Researcher: The target is an antibiotic biosynthesis monooxygenase from Gammaproteobacteria.

Target sequence: MFIVTVVFEIKPEKLQNFMTEMLLQADNSLLLEPDCHQFDVCQETDEPNRVFLYEVYSNEPAFQVHLASEHFATFSAHTHEWINEKTVNTWLRS

Starting nanobody, numbered sequentially along the chain: QVQLVESGGGSVQAGGSLRLSCAASGTISDLYAVGWFRQAPGKEREGVAALRVKSGSTYYADSVKGRFTVSLDNAKNTVYLQMNSLKPEDTALYYCAAVSYPVTSPNVFLGFDYWGQGTQVTVSA

In silico complex, binder last:
Amino acid sequence: MFIVTVVFEIKPEKLQNFMTEMLLQADNSLLLEPDCHQFDVCQETDEPNRVFLYEVYSNEPAFQVHLASEHFATFSAHTHEWINEKTVNTWLRS
Amino acid sequence: QVQLVESGGGSVQAGGSLRLSCAASGTISDLYAVGWFRQAPGKEREGVAALRVKSGSTYYADSVKGRFTVSLDNAKNTVYLQMNSLKPEDTALYYCAAVSYPVTSPNVFLGFDYWGQGTQVTVSA
Repeated sequence: MFIVTVVFEIKPEKLQNFMTEMLLQADNSLLLEPDCHQFDVCQETDEPNRVFLYEVYSNEPAFQVHLASEHFATFSAHTHEWINEKTVNTWLRS
Repeated sequence: QVQLVESGGGSVQAGGSLRLSCAASGTISDLYAVGWFRQAPGKEREGVAALRVKSGSTYYADSVKGRFTVSLDNAKNTVYLQMNSLKPEDTALYYCAAVSYPVTSPNVFLGFDYWGQGTQVTVSA
């Protein structure tokens, strides 16, 4: 399994709007990508503007399909102005 | 919102050169990073070259180091990819990409949000 973790730093005044779009993107990935197996959206307990994603794909090519998807492009277009920064890491599940 | 339009693709014989251009609708100096990607038939899209806008730092895939140069012209609001010593294996659809906020990752080619529609490069033997 190919694992992707993302941490977003979101503008406080846009947090609710971002969470709406992020949860929709999570649902779209699970429904529309056969090789996306898990997509968790979490908020840090004391800093809700820090949003953590835990994403599980069959392999790295499946993650490339996600990045090329129309729903990912739509999410990016809607949310880019609300993001202060993003950290992305990739992992192989032993 | 940033829109990206590539141009300068075409057909060339091995050993030749091409320069790709990427026109941006927003101000390039406001971007965090810009880059070039390519996708050959039956292969995954791969990172080719990237540039950090503020620092001017450049990054290249091993397969193109010494042959390709990414550059930025703020006055023309344009990103370039100079491709020299072209090989048949460089044949691909080439995409310009950008991101407007800081991204941290172990792979410089991760985290791009905006994508052009691509320009075809064909290198014949």

Every structure and effect on binding here is computed, and none is measured.

Are Tyr101 to Arg and Asp113 to Trp, both in the binder's CDR3 loop, expected to increase affinity?

Modeller: No, a large decrease is expected. In the starting design, our template, Tyr101 lies against the target's Ile83, Glu85 and Lys86 and hydrogen-bonds to that lysine, while Asp113 forms a salt bridge with it. The candidate has no reliable pose. Removing an acid and adding a base beside a lysine is plausibly unfavourable.

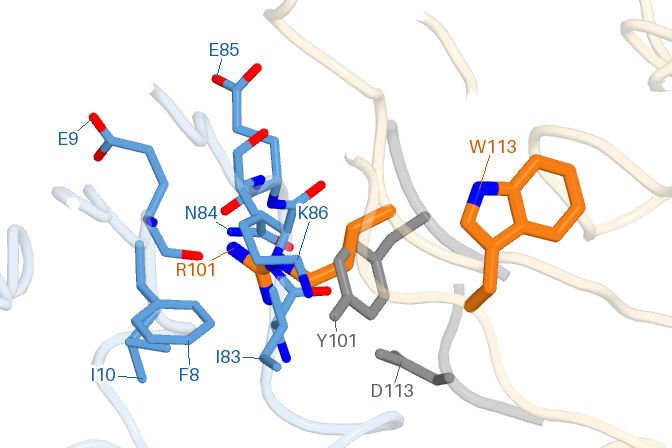
Tyr101 to Arg and Asp113 to Trp overlaid on the template's pose near target Ile83 to Lys86, with old side chains gray, new ones orange and target residues blue. In every panel, a dashed line is a polar contact in that particular model; only those that persist from model to model count as bonds in the text.

Researcher: What do Val103 to Pro and Ser105 to Asp do to the interaction?

Modeller: They are predicted to loosen it greatly. In the template, Val103 touches the target's Lys86 and Ser105 its Val88. Binder residues 102 and 104 pair with that target strand through backbone hydrogen bonds. Proline might distort this stretch, and aspartate suits a valine neighbour poorly, but no convincing pose emerges to check either idea.

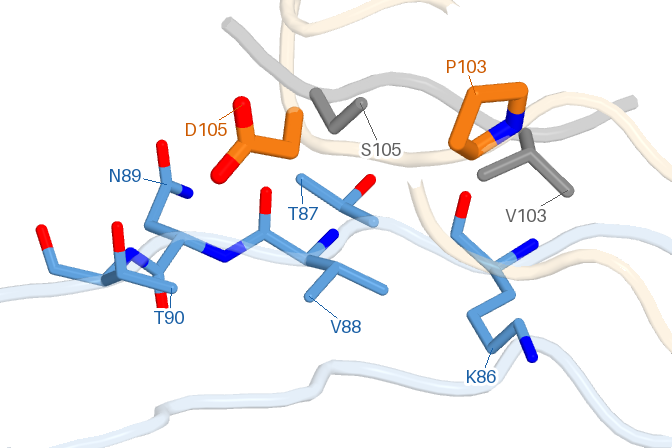
Val103 to Pro and Ser105 to Asp overlaid on the template's pose along target Lys86 to Thr90.

Researcher: Do Pro102 to Lys, Thr104 to Lys and Gly111 to Leu hurt binding?

Modeller: No, predicted binding is essentially unchanged, so the template stays. Both lysines keep the backbone pairing, which can survive a side-chain swap, and Lys104 adds a salt bridge to the target's Glu85. Leu111 makes no lasting contact, while the binder's Tyr114 loses its hydrogen bond to target His80. Gains and losses may cancel.

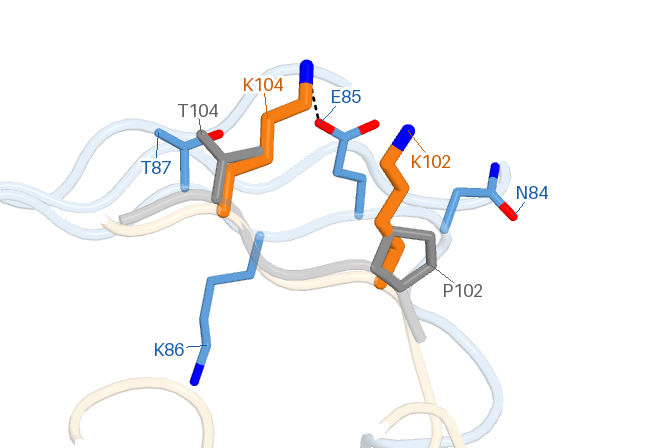
Thr104 to Lys and Pro102 to Lys beside target Asn84 to Thr87.

Researcher: Would Ser105 to Trp with Gly111 to Gln make a stronger or a weaker candidate?

Modeller: Much weaker, the prediction suggests. Trp105 reaches beyond the target's Val88 to Phe63 and Leu67, while Gln111 finds no steady partner. The pose shifts, and the binder loses Tyr101's hydrogen bond to target Lys86 and framework Glu44's contact with target Pro61. The extra hydrophobic contact may come at the expense of the original fit.

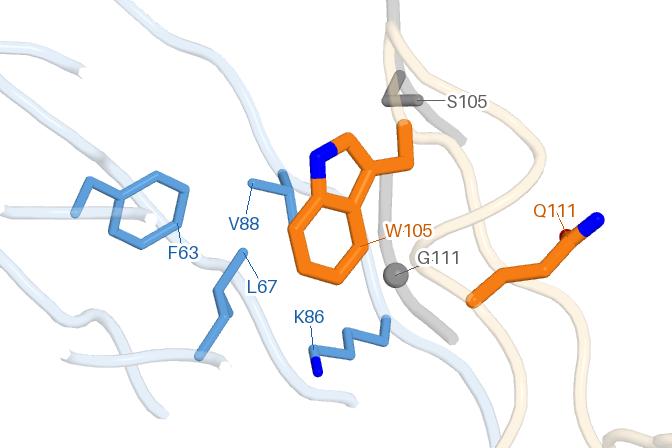
Ser105 to Trp and Gly111 to Gln with target Phe63, Leu67, Lys86 and Val88.

Researcher: Do Val103 to Ile, Ser105 to Ile and Asp113 to Arg favour binding or disfavour it?

Modeller: They strongly disfavour it in the prediction, leaving no dependable pose. Arginine puts a positive charge where aspartate paired with the target's Lys86. Repulsion is a reasonable suspect, though both isoleucines also add bulk along the target strand.

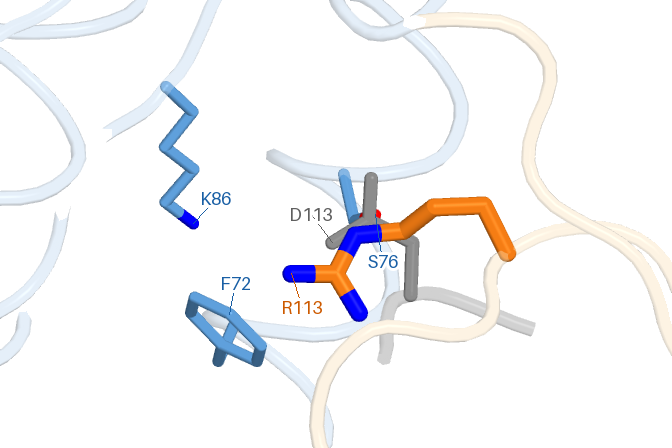
Asp113 to Arg with target Phe72, Ser76 and Lys86.

Researcher: Do Pro106 to Arg and Leu110 to Phe cost us anything?

Modeller: No, predicted binding holds, but neither is carried forward. Leu110 only grazes the target, whereas Phe110 settles against its Phe63, Leu67 and Thr90, a largely nonpolar patch suited to a ring. Arg106 gives up proline's contact with target Asn89, and the binder's Val103 loses contact with target Lys86, perhaps offsetting that gain.

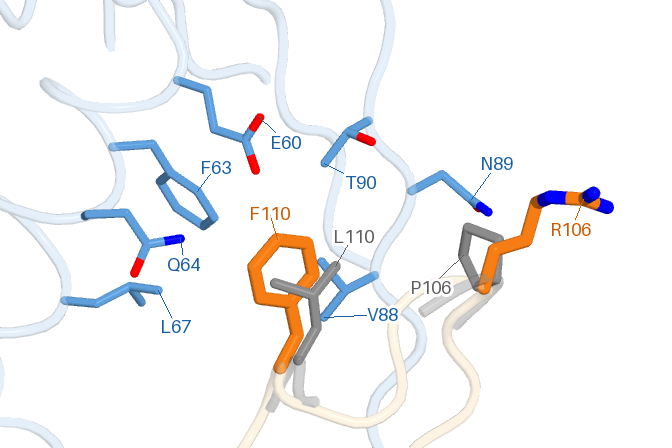
Leu110 to Phe and Pro106 to Arg near target Phe63, Leu67 and Val88 to Thr90.

Researcher: Should Ser100 to Asn, Pro106 to Phe and Gly111 to Val raise affinity?

Modeller: No, a steep drop is expected. In the template, Ser100 brushes the target's His80, Pro106 rests on its Asn89 and Gly111 just reaches its Lys86. Replacing both a proline and a glycine could reshape the loop, but the candidate's placement is too uncertain to show a cause.

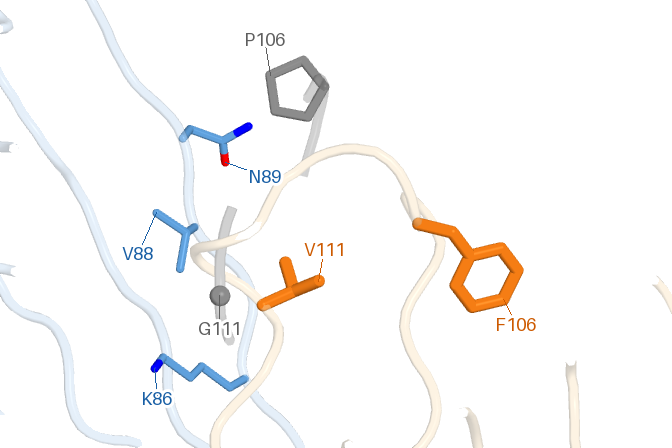
Gly111 to Val and Pro106 to Phe near target Lys86, Val88 and Asn89.

Researcher: How do Ser100 to Val, Tyr101 to Gln and Ser105 to Arg affect the interaction?

Modeller: It is predicted to become far looser, with no trustworthy pose. Glutamine can hydrogen-bond but lacks the ring that tyrosine lays across the target's Ile83 to Lys86, and Arg105 brings a long, charged chain to a position facing target Val88. Either could contribute, as could Val100.

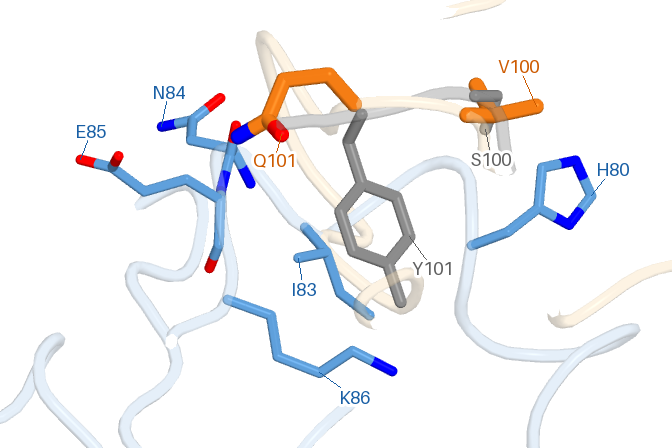
Tyr101 to Gln and Ser100 to Val overlaid on the template's pose near target His80 and Ile83 to Lys86.

Researcher: Do Pro102 to Phe and Ser105 to Gly harm binding?

Modeller: Yes, severely, according to the model, which cannot place the candidate with confidence. Pro102 sits against the target's Glu85, and Ser105 against its Val88. Position 102 has already accepted lysine, so proline is not essential. The bulky ring or glycine's added flexibility may unsettle the strand pairing.

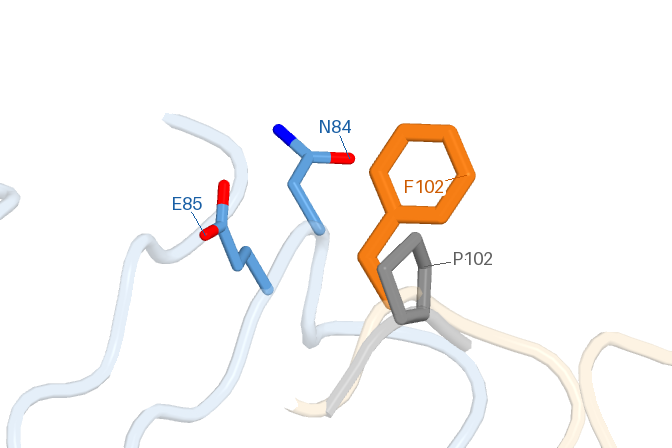
Pro102 to Phe beside target Asn84 and Glu85.

Researcher: Is a candidate with Tyr101 to Glu and Val103 to Tyr stronger or weaker?

Modeller: Far weaker, by prediction, and it has no settled pose. Both original residues touch the target's Lys86. Glutamate could pair with that lysine, but would also lie near the target's acidic Glu85, and tyrosine may be too large for valine's place.

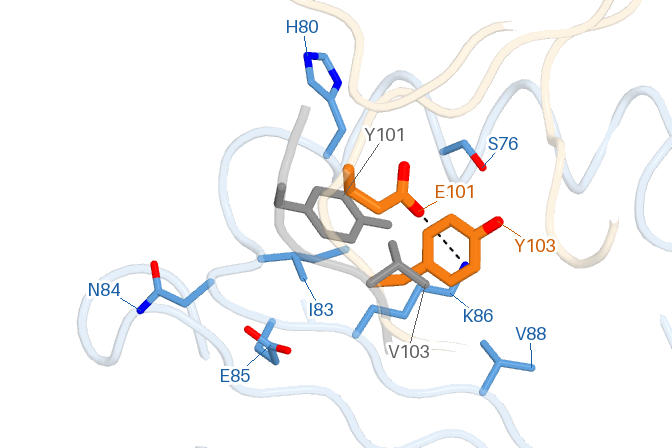
Tyr101 to Glu and Val103 to Tyr near target His80 and Ile83 to Lys86.

Researcher: Do Tyr101 to Gly and Gly111 to Arg work for or against binding?

Modeller: Neither, it seems from the prediction, and the template stays. However, the binder adopts a different pose. Gly101 has no stable contact, and Arg111 merely skims the target's Met1 and His37. These contacts do not explain the outcome, and it does not show that tyrosine is dispensable in the original pose.

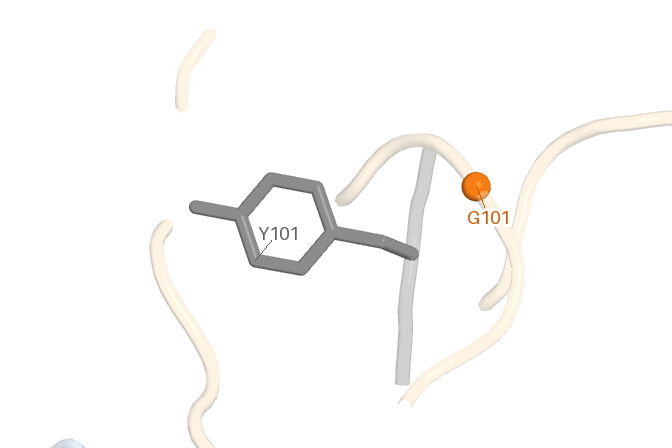
Tyr101 to Gly, with the old binder overlaid on the new pose and no target residue near enough to draw.

Researcher: Is there a cost to Tyr101 to Arg with Thr104 to Trp?

Modeller: Yes, a heavy loss of binding is predicted, with no reliable pose. Thr104 rests on the target's Thr87 and makes backbone hydrogen bonds to its Lys86 and Val88. Flexible lysine fitted there, but a rigid tryptophan may not. Arg101 also removes the tyrosine contacts, so the cause stays open.

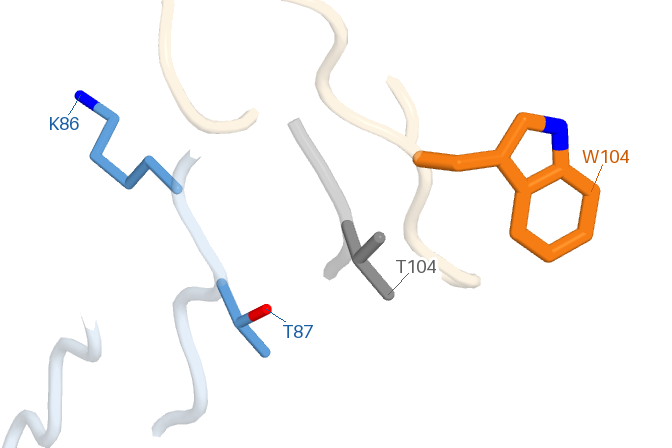
Thr104 to Trp overlaid on the template's pose beside target Lys86 and Thr87.

Researcher: Are Val103 to Asp and Ser105 to Phe expected to improve affinity?

Modeller: No, a large fall is expected, and the pose is unresolved. Aspartate might seem a match for the target's Lys86, but it removes valine's nonpolar contact and generally favours strands less. Phenylalanine may crowd the space serine occupies beside target Val88.

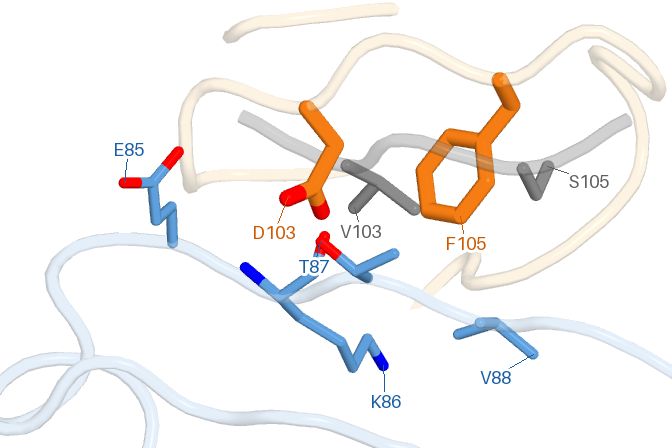
Val103 to Asp and Ser105 to Phe overlaid on the template's pose along target Glu85 to Val88.

Researcher: What do Ser100 to Pro, Pro102 to Lys and Leu110 to Val do to the interaction?

Modeller: They are predicted to tighten it, and this candidate becomes the template. Pro100 rests against the target's His80 and Val110 against its Val88, where their predecessors made only glancing contact. Lys102 keeps the backbone bond to target Lys86. The binder's Tyr101 now also reaches His80, and Ser105 trades its packing on Val88 for a hydrogen bond to that residue's backbone. Compact nonpolar side chains may seat the loop better, though no single change can take the credit.

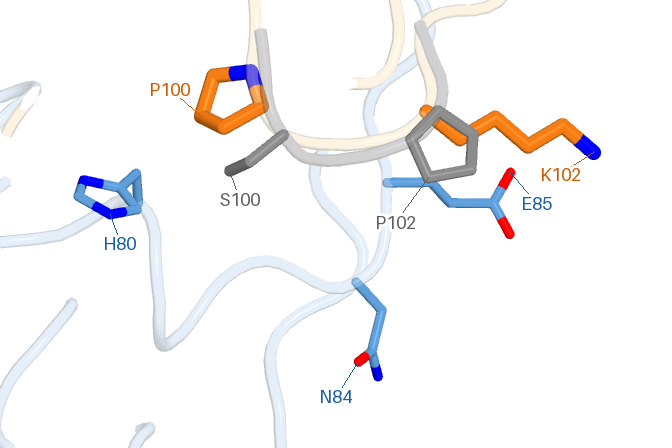
Pro102 to Lys and Ser100 to Pro near target His80, Asn84 and Glu85.

Researcher: Do Val103 to Ile and Gly111 to Asn hurt binding?

Modeller: Yes, predicted binding suffers badly. In the new template, Gly111 hydrogen-bonds through its backbone to the target's Lys86. Asn111 also bonds to that lysine, and Ile103 touches it as valine did. The binder's Lys102 gains a salt bridge to target Glu85, while Tyr101 loses contact with Glu85 and Glu44 with target Pro61. These modest shifts do not readily explain so large a drop.

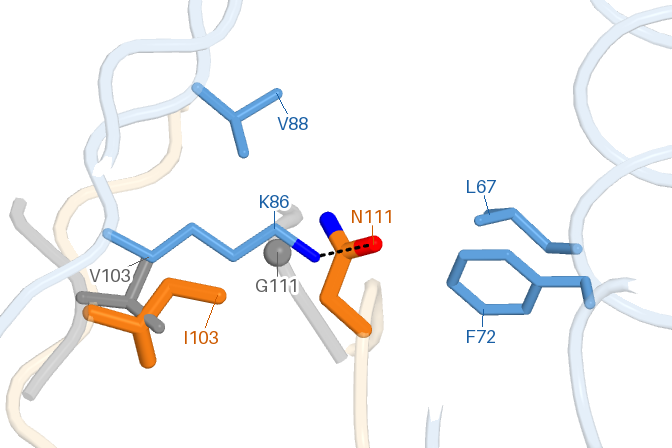
Gly111 to Asn and Val103 to Ile with target Leu67, Phe72, Lys86 and Val88.

Researcher: Would Tyr101 to Leu with Val110 to Leu be a stronger or a weaker candidate?

Modeller: Much weaker in the model, with no credible pose. Leu110 restores the starting residue in place of the valine touching target Val88. Since the starting design docked with that leucine, suspicion leans towards Leu101, which lacks tyrosine's ring and cannot make its side-chain hydrogen bond to target Lys86.

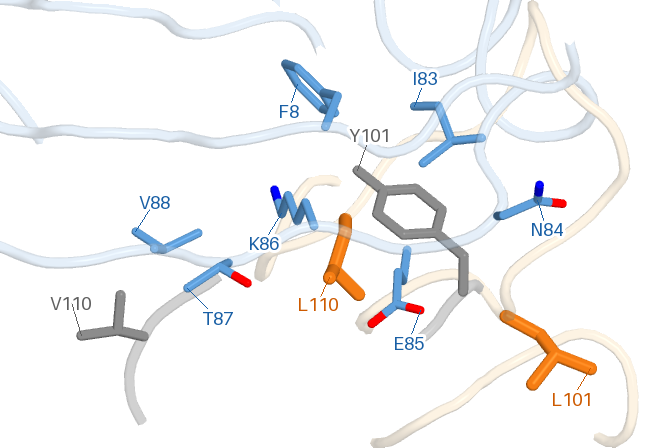
Tyr101 to Leu and Val110 to Leu overlaid on the template's pose near target Ile83 to Val88.

Researcher: Do Tyr101 to Trp, Val103 to Thr and Tyr114 to Ala favour binding or disfavour it?

Modeller: They are predicted to disfavour it sharply, and the pose becomes uncertain. The template's Tyr114 hydrogen-bonds to His80 and the backbone of Ser76 on a target helix, which alanine's side chain cannot do. Trp101 is larger and Thr103 more polar than the residues they replace beside target Lys86, so all three may matter.

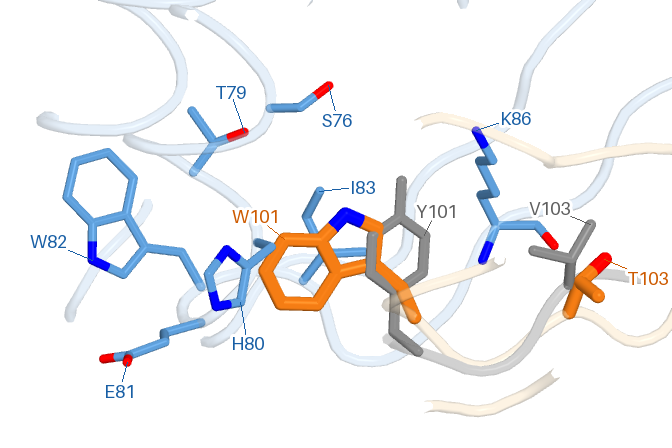
Tyr101 to Trp and Val103 to Thr overlaid on the template's pose near target Ser76, His80, Ile83 and Lys86.

Researcher: Do Lys102 to Glu, Val110 to Ser and Tyr114 to Leu cost any binding?

Modeller: Yes, a great deal is predicted to be lost. Glu102 keeps the backbone pairing but sets a negative charge beside the target's Glu85. Ser110 loses valine's contact with target Val88, and Leu114 touches target His80 without tyrosine's hydrogen bonds. The binder's Tyr101 also loses its bond to target Lys86. Repulsion and lost contacts probably add up.

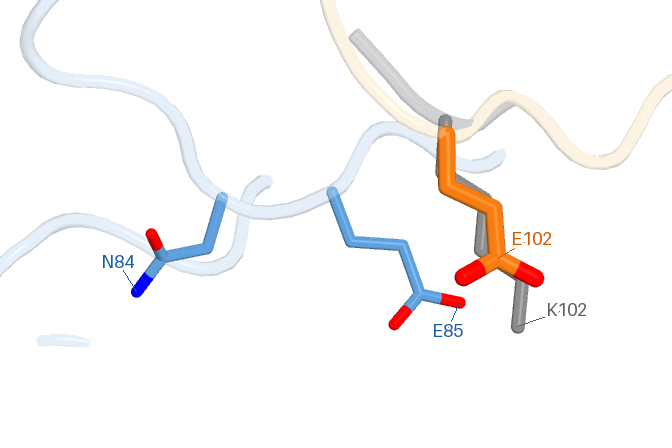
Lys102 to Glu beside target Asn84 and Glu85.

Researcher: Are Arg52 to Asn and Ser55 to Glu, in the binder's CDR2, expected to increase affinity?

Modeller: Yes, an increase is expected, and this candidate becomes the template. Neither position touches the target consistently before or after, so contacts do not explain the gain. The loop becomes more negative, and any benefit is presumably indirect.

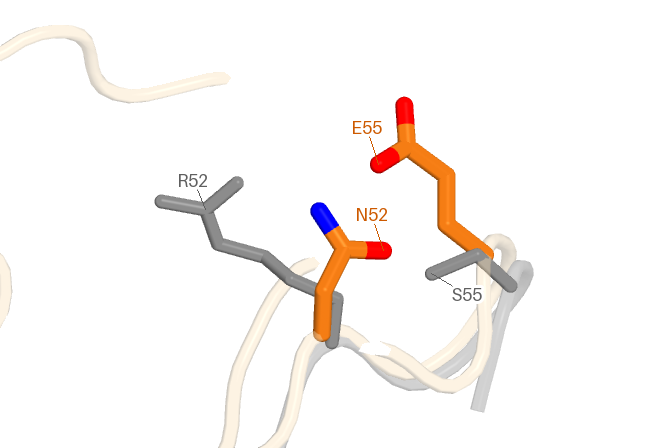
Arg52 to Asn and Ser55 to Glu, with no target residue near enough to draw.

Researcher: Which design is best overall?

Modeller: That one, which carries Asn52, Glu55, Pro100, Lys102 and Val110. It is predicted to bind far better than the starting design, with a confidently modelled interface.

Final sequence: QVQLVESGGGSVQAGGSLRLSCAASGTISDLYAVGWFRQAPGKEREGVAALNVKEGSTYYADSVKGRFTVSLDNAKNTVYLQMNSLKPEDTALYYCAAVPYKVTSPNVFVGFDYWGQGTQVTVSA

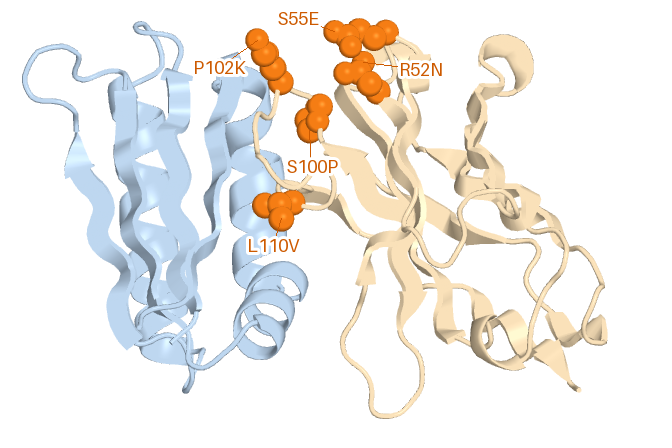
The final complex, with the target pale blue, the binder pale orange and side chains that differ from the start as orange spheres.

Researcher: What does this target want from a binder?

Modeller: The predictions favour a CDR3 that pairs with the target's strand from Glu85 to Asn89, through backbone bonds from binder positions 102 and 104 to Lys86 and Val88. The target's Lys86 is the hub, met by the binder's aromatic Tyr101, small nonpolar Val103, acidic Asp113 and the backbone of Gly111. On the neighbouring helix, target His80 is met by Pro100 and both Tyr101 and Tyr114, whose rings offer packing and whose hydroxyls can hydrogen-bond. Beside target Val88, they favour a small polar serine at binder position 105 and a nonpolar residue at 110, with valine in the best design. Lysine suits position 102, next to target Glu85.

They argue against an acid at 102, a base at 113, bulk at 105 and losing either tyrosine. Every candidate replacing Val103 or Ser105 is predicted to be far worse. Because changes always come in groups, these preferences for individual positions remain inferences.